The starting design is a 91-residue minibinder that lays two helices against its target, the UPF0301 protein HMPREF9371_0259 from Neisseriaceae. All structures and rankings here are computed predictions, and none rests on a measured affinity.

Target sequence: MLFIVSARKPNMNLSNHFLIAMPDMRDPFFSGSVVYVCDYSDEGATGVVINKPSPLPVRKVLESMQHRVPPYFAEGYVLVGGPVQTDRGFLLHTPAGSWKSSLAVNNEIALTSSDDILAHLEDEAQVHKALLFMGYSGWSPGQLEQELADNSWLTVPADLGIVFDLPHEARYDAAIKLLNIVPEQLGAGGHA

Starting design: SEKERRFEFFREFFKNSVGKANGFFGILRLLLDHTEEEAKKKGLNTGDFPGLFKRIEELHKMFQASKDPKEKVEIWNEAVDIVADKAAEVL

On the binder's first helix, F7 and F10 rest on the target loop around P55, while F9, F13 and F14 cover a largely nonpolar patch that includes target F29, V80 and M134. Binder S17, K20 and F24 meet the target loop carrying T86 and D87. Further along the second helix, L30 leans on target V61 and S64, and D33 and E37 form salt bridges with the target's basic R59/K60 pair. All mutations are in the binder, and each candidate is made from, and compared with, the best design so far.

## Candidate 1: K20E and L30Y

K20, in the loop between the binder's helices, lies against target D87, and L30 touches target V61 and S64. With K20E and L30Y together, the candidate ranks lower and is set aside. It has no reliable predicted pose. Glutamate may be repelled by target D87, or tyrosine may crowd the target helix, but the two effects cannot be separated.

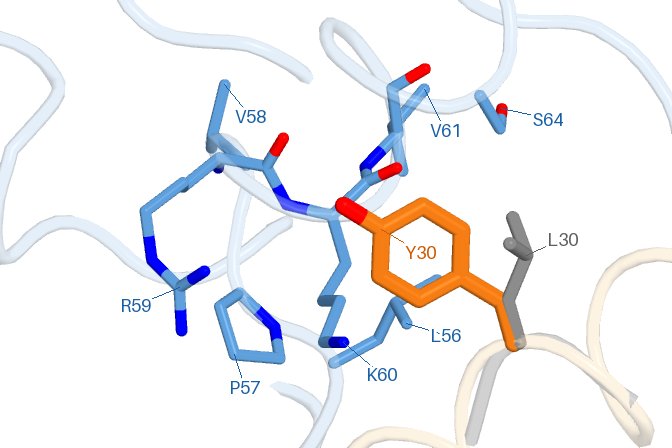
L30Y laid onto the earlier design's pose, with the old side chain in gray, the new one in orange, and target residues including K60, V61 and S64 in blue. In every panel, a dashed line is a polar contact in that particular model; only those that persist from model to model count as bonds in the text.

## Candidate 2: L31T

L31T replaces a second-helix leucine that rests on target P55. Predicted binding is reduced, so the starting design stays. The binder can no longer be placed with confidence. Threonine is shorter, more polar and less suited to a helix, so it probably covers the proline ring poorly.

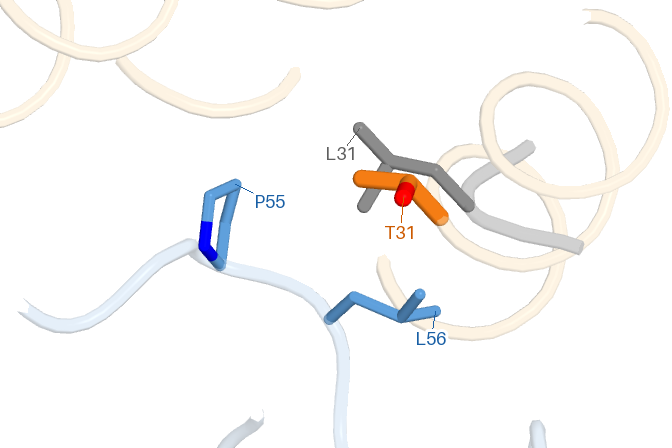
L31T beside target P55 and L56.

## Candidate 3: F7I and F13Y

F7I changes a contact with target P55, and F13Y adds a hydroxyl to the ring lying among target F29, V80, G82, T86 and M134. The pair ranks higher, and both mutations are carried forward.

I7 still touches target P55. Y13 keeps most of the old packing and hydrogen-bonds to the backbone of target G82 and M134. Elsewhere, binder E2 gains a hydrogen bond to target H168, and binder R6 settles against target P53 and S54. Satisfying backbone polar groups beside a nonpolar patch is a plausible source of the gain, although I7 may contribute.

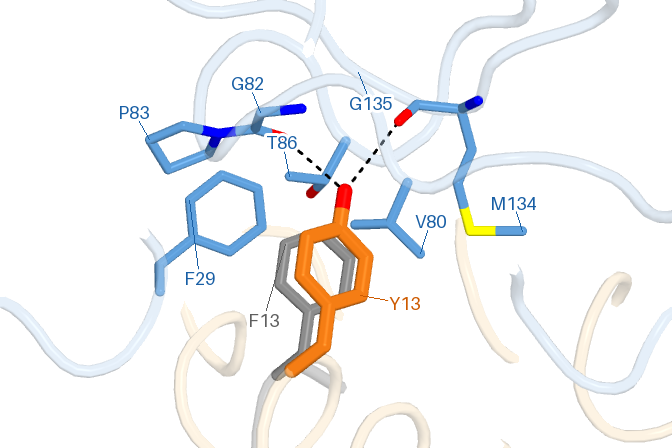
F13Y among target F29, V80, G82, T86 and M134.

## Candidate 4: F24L

F24L shrinks a side chain early in the second helix that contacts target T86 and D87. Predicted binding is greatly improved, making this the best design so far. L24 keeps the contact with target D87, and binder I27 now reaches target L56. The smaller residue may let the helix seat more snugly.

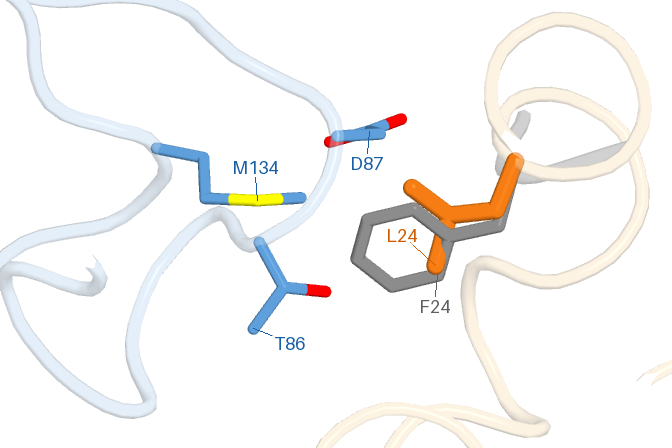
F24L near target T86, D87 and M134.

## Candidate 5: R6Y

R6 on the first helix lies along target P53, S54, P55 and Y77. R6Y is predicted to be tolerated, with no clear gain, and is not kept. Tyrosine holds these contacts except the one with Y77, while binder E2 loses its hydrogen bond to target H168. Neither interaction seems essential.

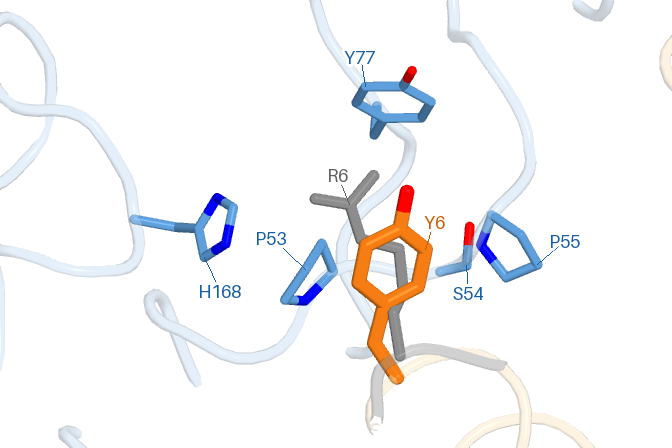
R6Y with target P53, S54, P55, Y77 and H168.

## Candidate 6: E2Q and K20E

E2Q alters the first-helix partner of target H168, and K20E reverses the charge next to target D87. This candidate ranks far lower and is dropped.

Q2 only grazes target E169. E20 hydrogen-bonds to the backbone of target Q85 but brings its negative charge close to D87, and binder Y13 loses its hold on target T86 and M134. Charge repulsion would fit both candidates containing K20E, though neither tests it alone.

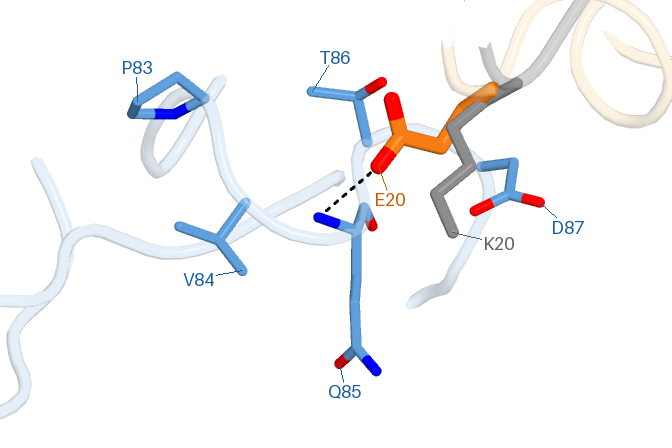
K20E beside the target loop from P83 to D87.

## Candidate 7: L24V and L31P

L24V and L31P replace second-helix leucines that touch target D87 and P55, respectively. The combination is predicted to be severely damaging, and both leucines stay. No dependable pose emerges. Proline lacks the backbone amide hydrogen a helix uses, making it the likelier culprit, but valine could also fit poorly.

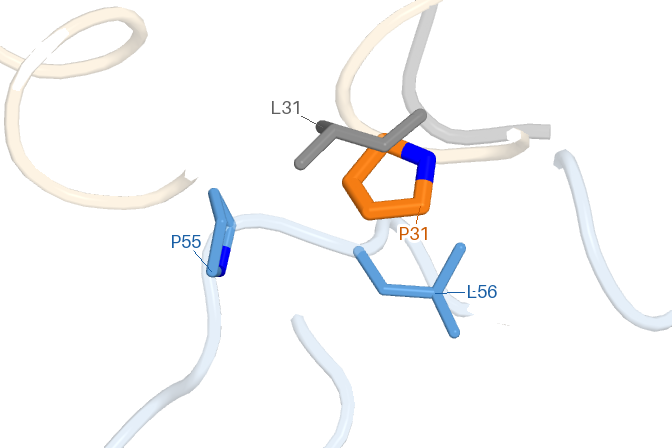
L31P next to target P55 and L56.

## Candidate 8: F14R

F14R puts arginine where a first-helix phenylalanine meets target M134. Predicted binding is sharply reduced, and the mutation is discarded. The placement is too uncertain to read contacts from, but burying a charge against methionine in a nonpolar patch is likely to be costly.

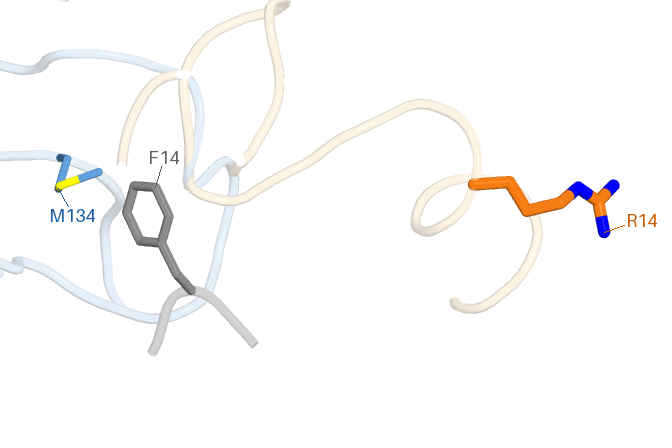
F14R laid onto the earlier design's pose, beside target M134.

## Candidate 9: F14I and E37S

F14I changes the same contact with target M134, while E37S replaces the second-helix glutamate that pairs with target R59 and K60. Together they are expected to hurt, and neither is kept.

The pose shifts, I14 has no consistent target contact, and S37 offers a hydrogen bond to target K60 in place of the salt bridges. Binder F9 also leaves target F29. Lost charge pairing, altered packing or both could be responsible.

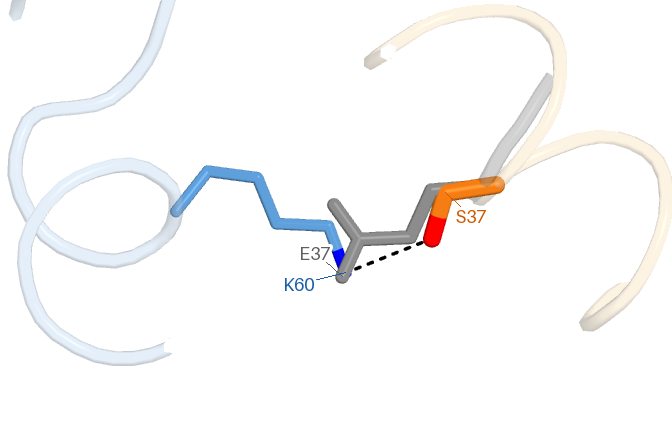
E37S and target K60, with the old binder laid onto the new pose.

## Candidate 10: R6E

R6E reverses the charge of the residue lying along target P53 to P55 and Y77. Predicted binding is essentially unchanged, so arginine remains. E6 touches target P53 and hydrogen-bonds to H168, perhaps offsetting the lost packing. Taken with R6Y, this suggests that position 6 does not need a positive charge.

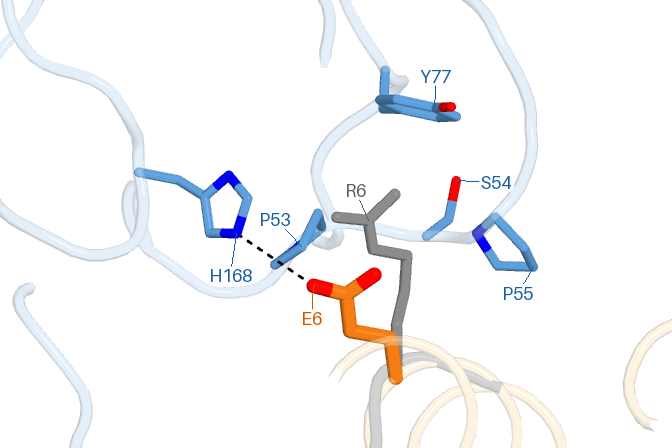
R6E with target P53, P55, Y77 and H168.

## Candidate 11: L30I

In the best design so far, L30 touches target L56, K60, V61 and S64. L30I ranks about level and is not adopted. Isoleucine gives up target V61, while binder L31 picks up target L56. The exact shape at position 30 appears to matter little among side chains of this size.

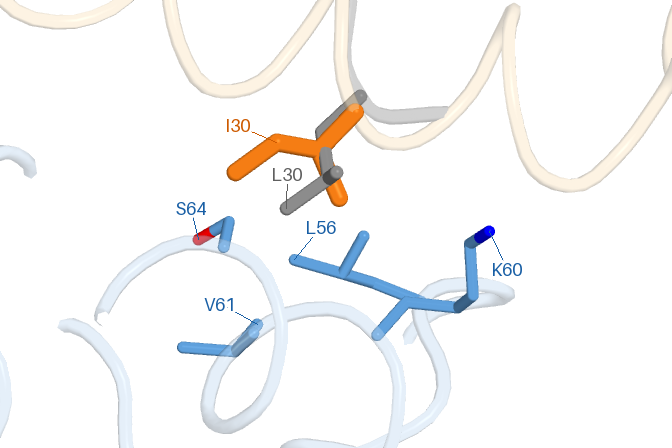
L30I facing target L56, K60, V61 and S64.

## Candidate 12: R6W and F9Q

R6W places a bulky ring by target P53 to P55 and Y77, and F9Q puts a polar side chain where phenylalanine meets target F29, K52 and V80. The pair is expected to hurt badly and is rejected.

W6 contacts target P53, Y77 and H168, and binder E2 loses its bond to that histidine. Q9 merely brushes target K52 and P53. Tryptophan's bulk or glutamine's polarity beside the nonpolar patch might explain the drop.

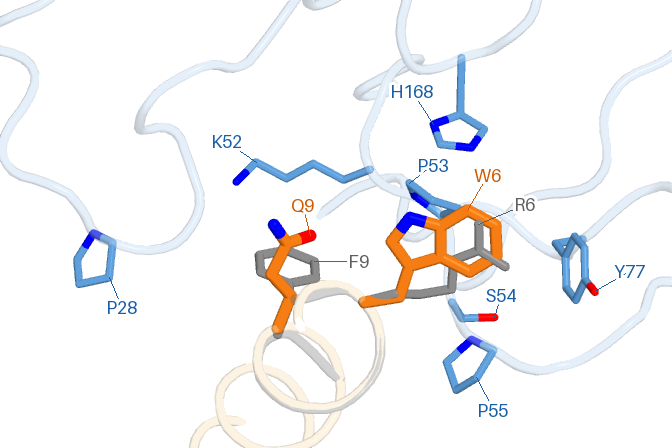
R6W and F9Q with target residues including K52, P53, Y77 and H168.

## Candidate 13: Y13W and H34D

Y13W replaces the tyrosine bonded to the backbone of target G82 and M134, and H34D changes a second-helix contact with target P57 and K60. The candidate ranks lower and goes no further.

W13 still occupies the patch but makes neither hydrogen bond, and binder S17 stops packing against target T86. D34 keeps its neighbours and adds a salt bridge to target R59. That points toward the tryptophan as the cause, without isolating it.

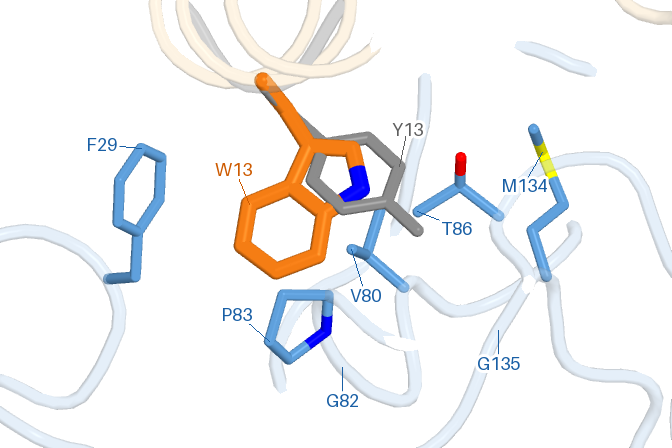
Y13W among target F29, V80, G82, P83, T86 and M134.

## Candidate 14: K3M and F14L

K3M changes a first-helix lysine with no lasting target contact, and F14L trims the residue against target M134. Predicted binding is improved, and both mutations join the best design so far.

M3 lies against target P55 and Y77. L14 hardly reaches target M134, but binder F10 and I27 now pack against it, and F10 also meets target V80. The gain may come from methionine's added nonpolar contact, from leucine making room for its neighbours, or from both.

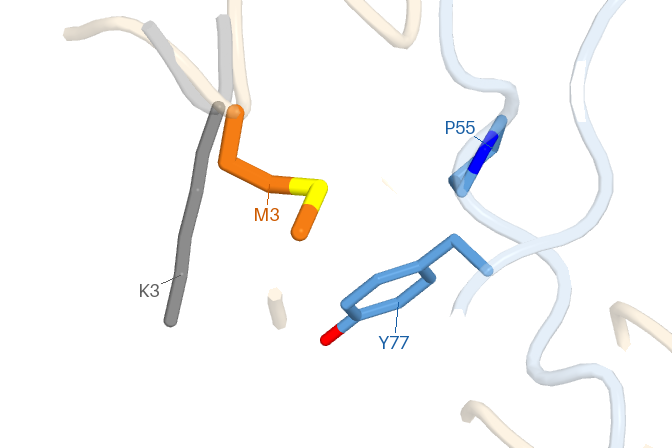
K3M beside target P55 and Y77.

## Candidate 15: F9L

F9L removes the ring that rests on target F29, K52 and V80. The ranking scarcely moves, and F9 is retained. L9 makes no persistent target contact, so the contacts do not explain the result. It does suggest that losing this packing alone cannot account for the fall with R6W and F9Q.

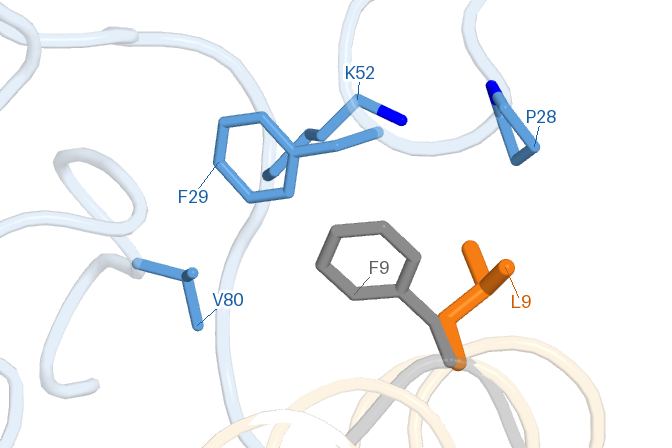
F9L near target P28, F29, K52 and V80.

## Candidate 16: G23K and L31W

On the second helix, G23K adds a side chain where glycine just skims target D87, and L31W enlarges the residue on target P55. The pair is predicted to be tolerated but is not carried forward. K23 packs against target D87 and W31 still covers P55, while binder I27 loses target M134. Position 31 seems able to hold a larger hydrophobic residue, at least alongside K23.

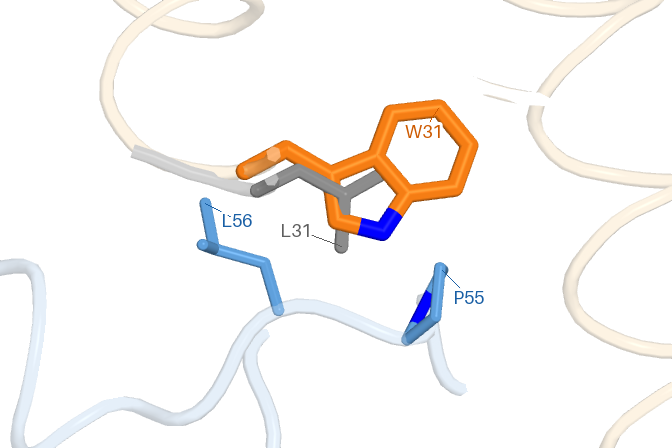
L31W with target P55 and L56.

## Candidate 17: L30Q

L30Q introduces an amide where leucine touches target V61 and S64. Predicted binding stays about the same, and leucine is kept. Q30 retains the contact with target V61 and hydrogen-bonds to S64, plausibly an even trade on this partly polar surface.

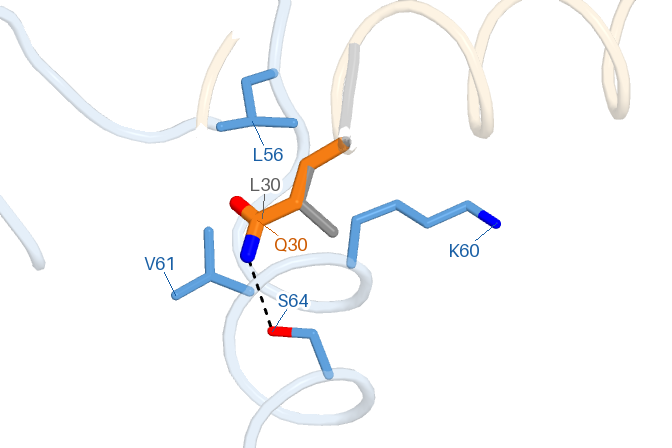
L30Q facing target L56, K60, V61 and S64.

## The best design and what the target favors

Candidate 14 is the best overall. It carries K3M, F7I, F13Y, F14L and F24L, ranks far higher than the start, and has a confidently predicted interface.

Final design: SEMERRIEFFREYLKNSVGKANGLFGILRLLLDHTEEEAKKKGLNTGDFPGLFKRIEELHKMFQASKDPKEKVEIWNEAVDIVADKAAEVL

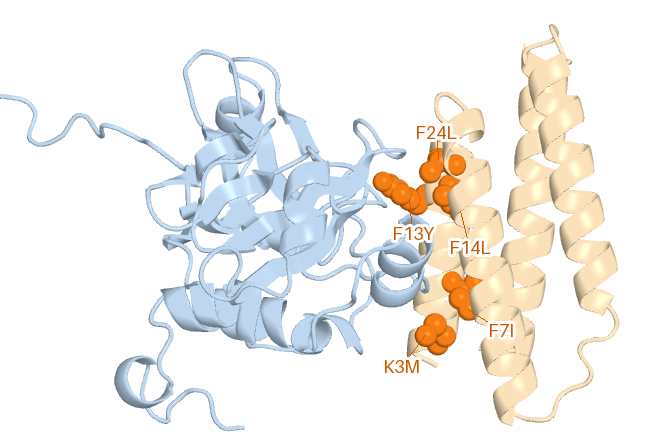
The whole final complex, with the target in pale blue, the binder in pale orange, and side chains that differ from the start as orange spheres.

The predictions favor a binder that covers two nonpolar areas of the target. Around target P55, the best design uses hydrophobic M3, I7, F10 and L31, with leucine preferred to threonine at 31. On the patch formed by target F29, V80 and M134, it uses Y13, whose ring packs while its hydroxyl bonds to the target backbone, supported by binder F10 and I27. Bigger is not always better: leucine in place of phenylalanine at binder position 24 gives the clearest single gain, and leucine also serves at 14 alongside M3.

Around these areas, the favored designs match the target's charges, with binder K20 near target D87 and acidic D33 and E37 facing the target's R59/K60 pair. Binder position 6 accepts tyrosine or glutamate, 9 accepts leucine, and 30 accepts isoleucine or glutamine, all without clear benefit. The predictions argue most directly against arginine at 14 and threonine at 31. On the less certain evidence of paired mutations, they also disfavor an acid at 20, proline in the second helix, tryptophan at 13, tryptophan at 6 with glutamine at 9, and isoleucine at 14 with loss of the salt bridges at 37.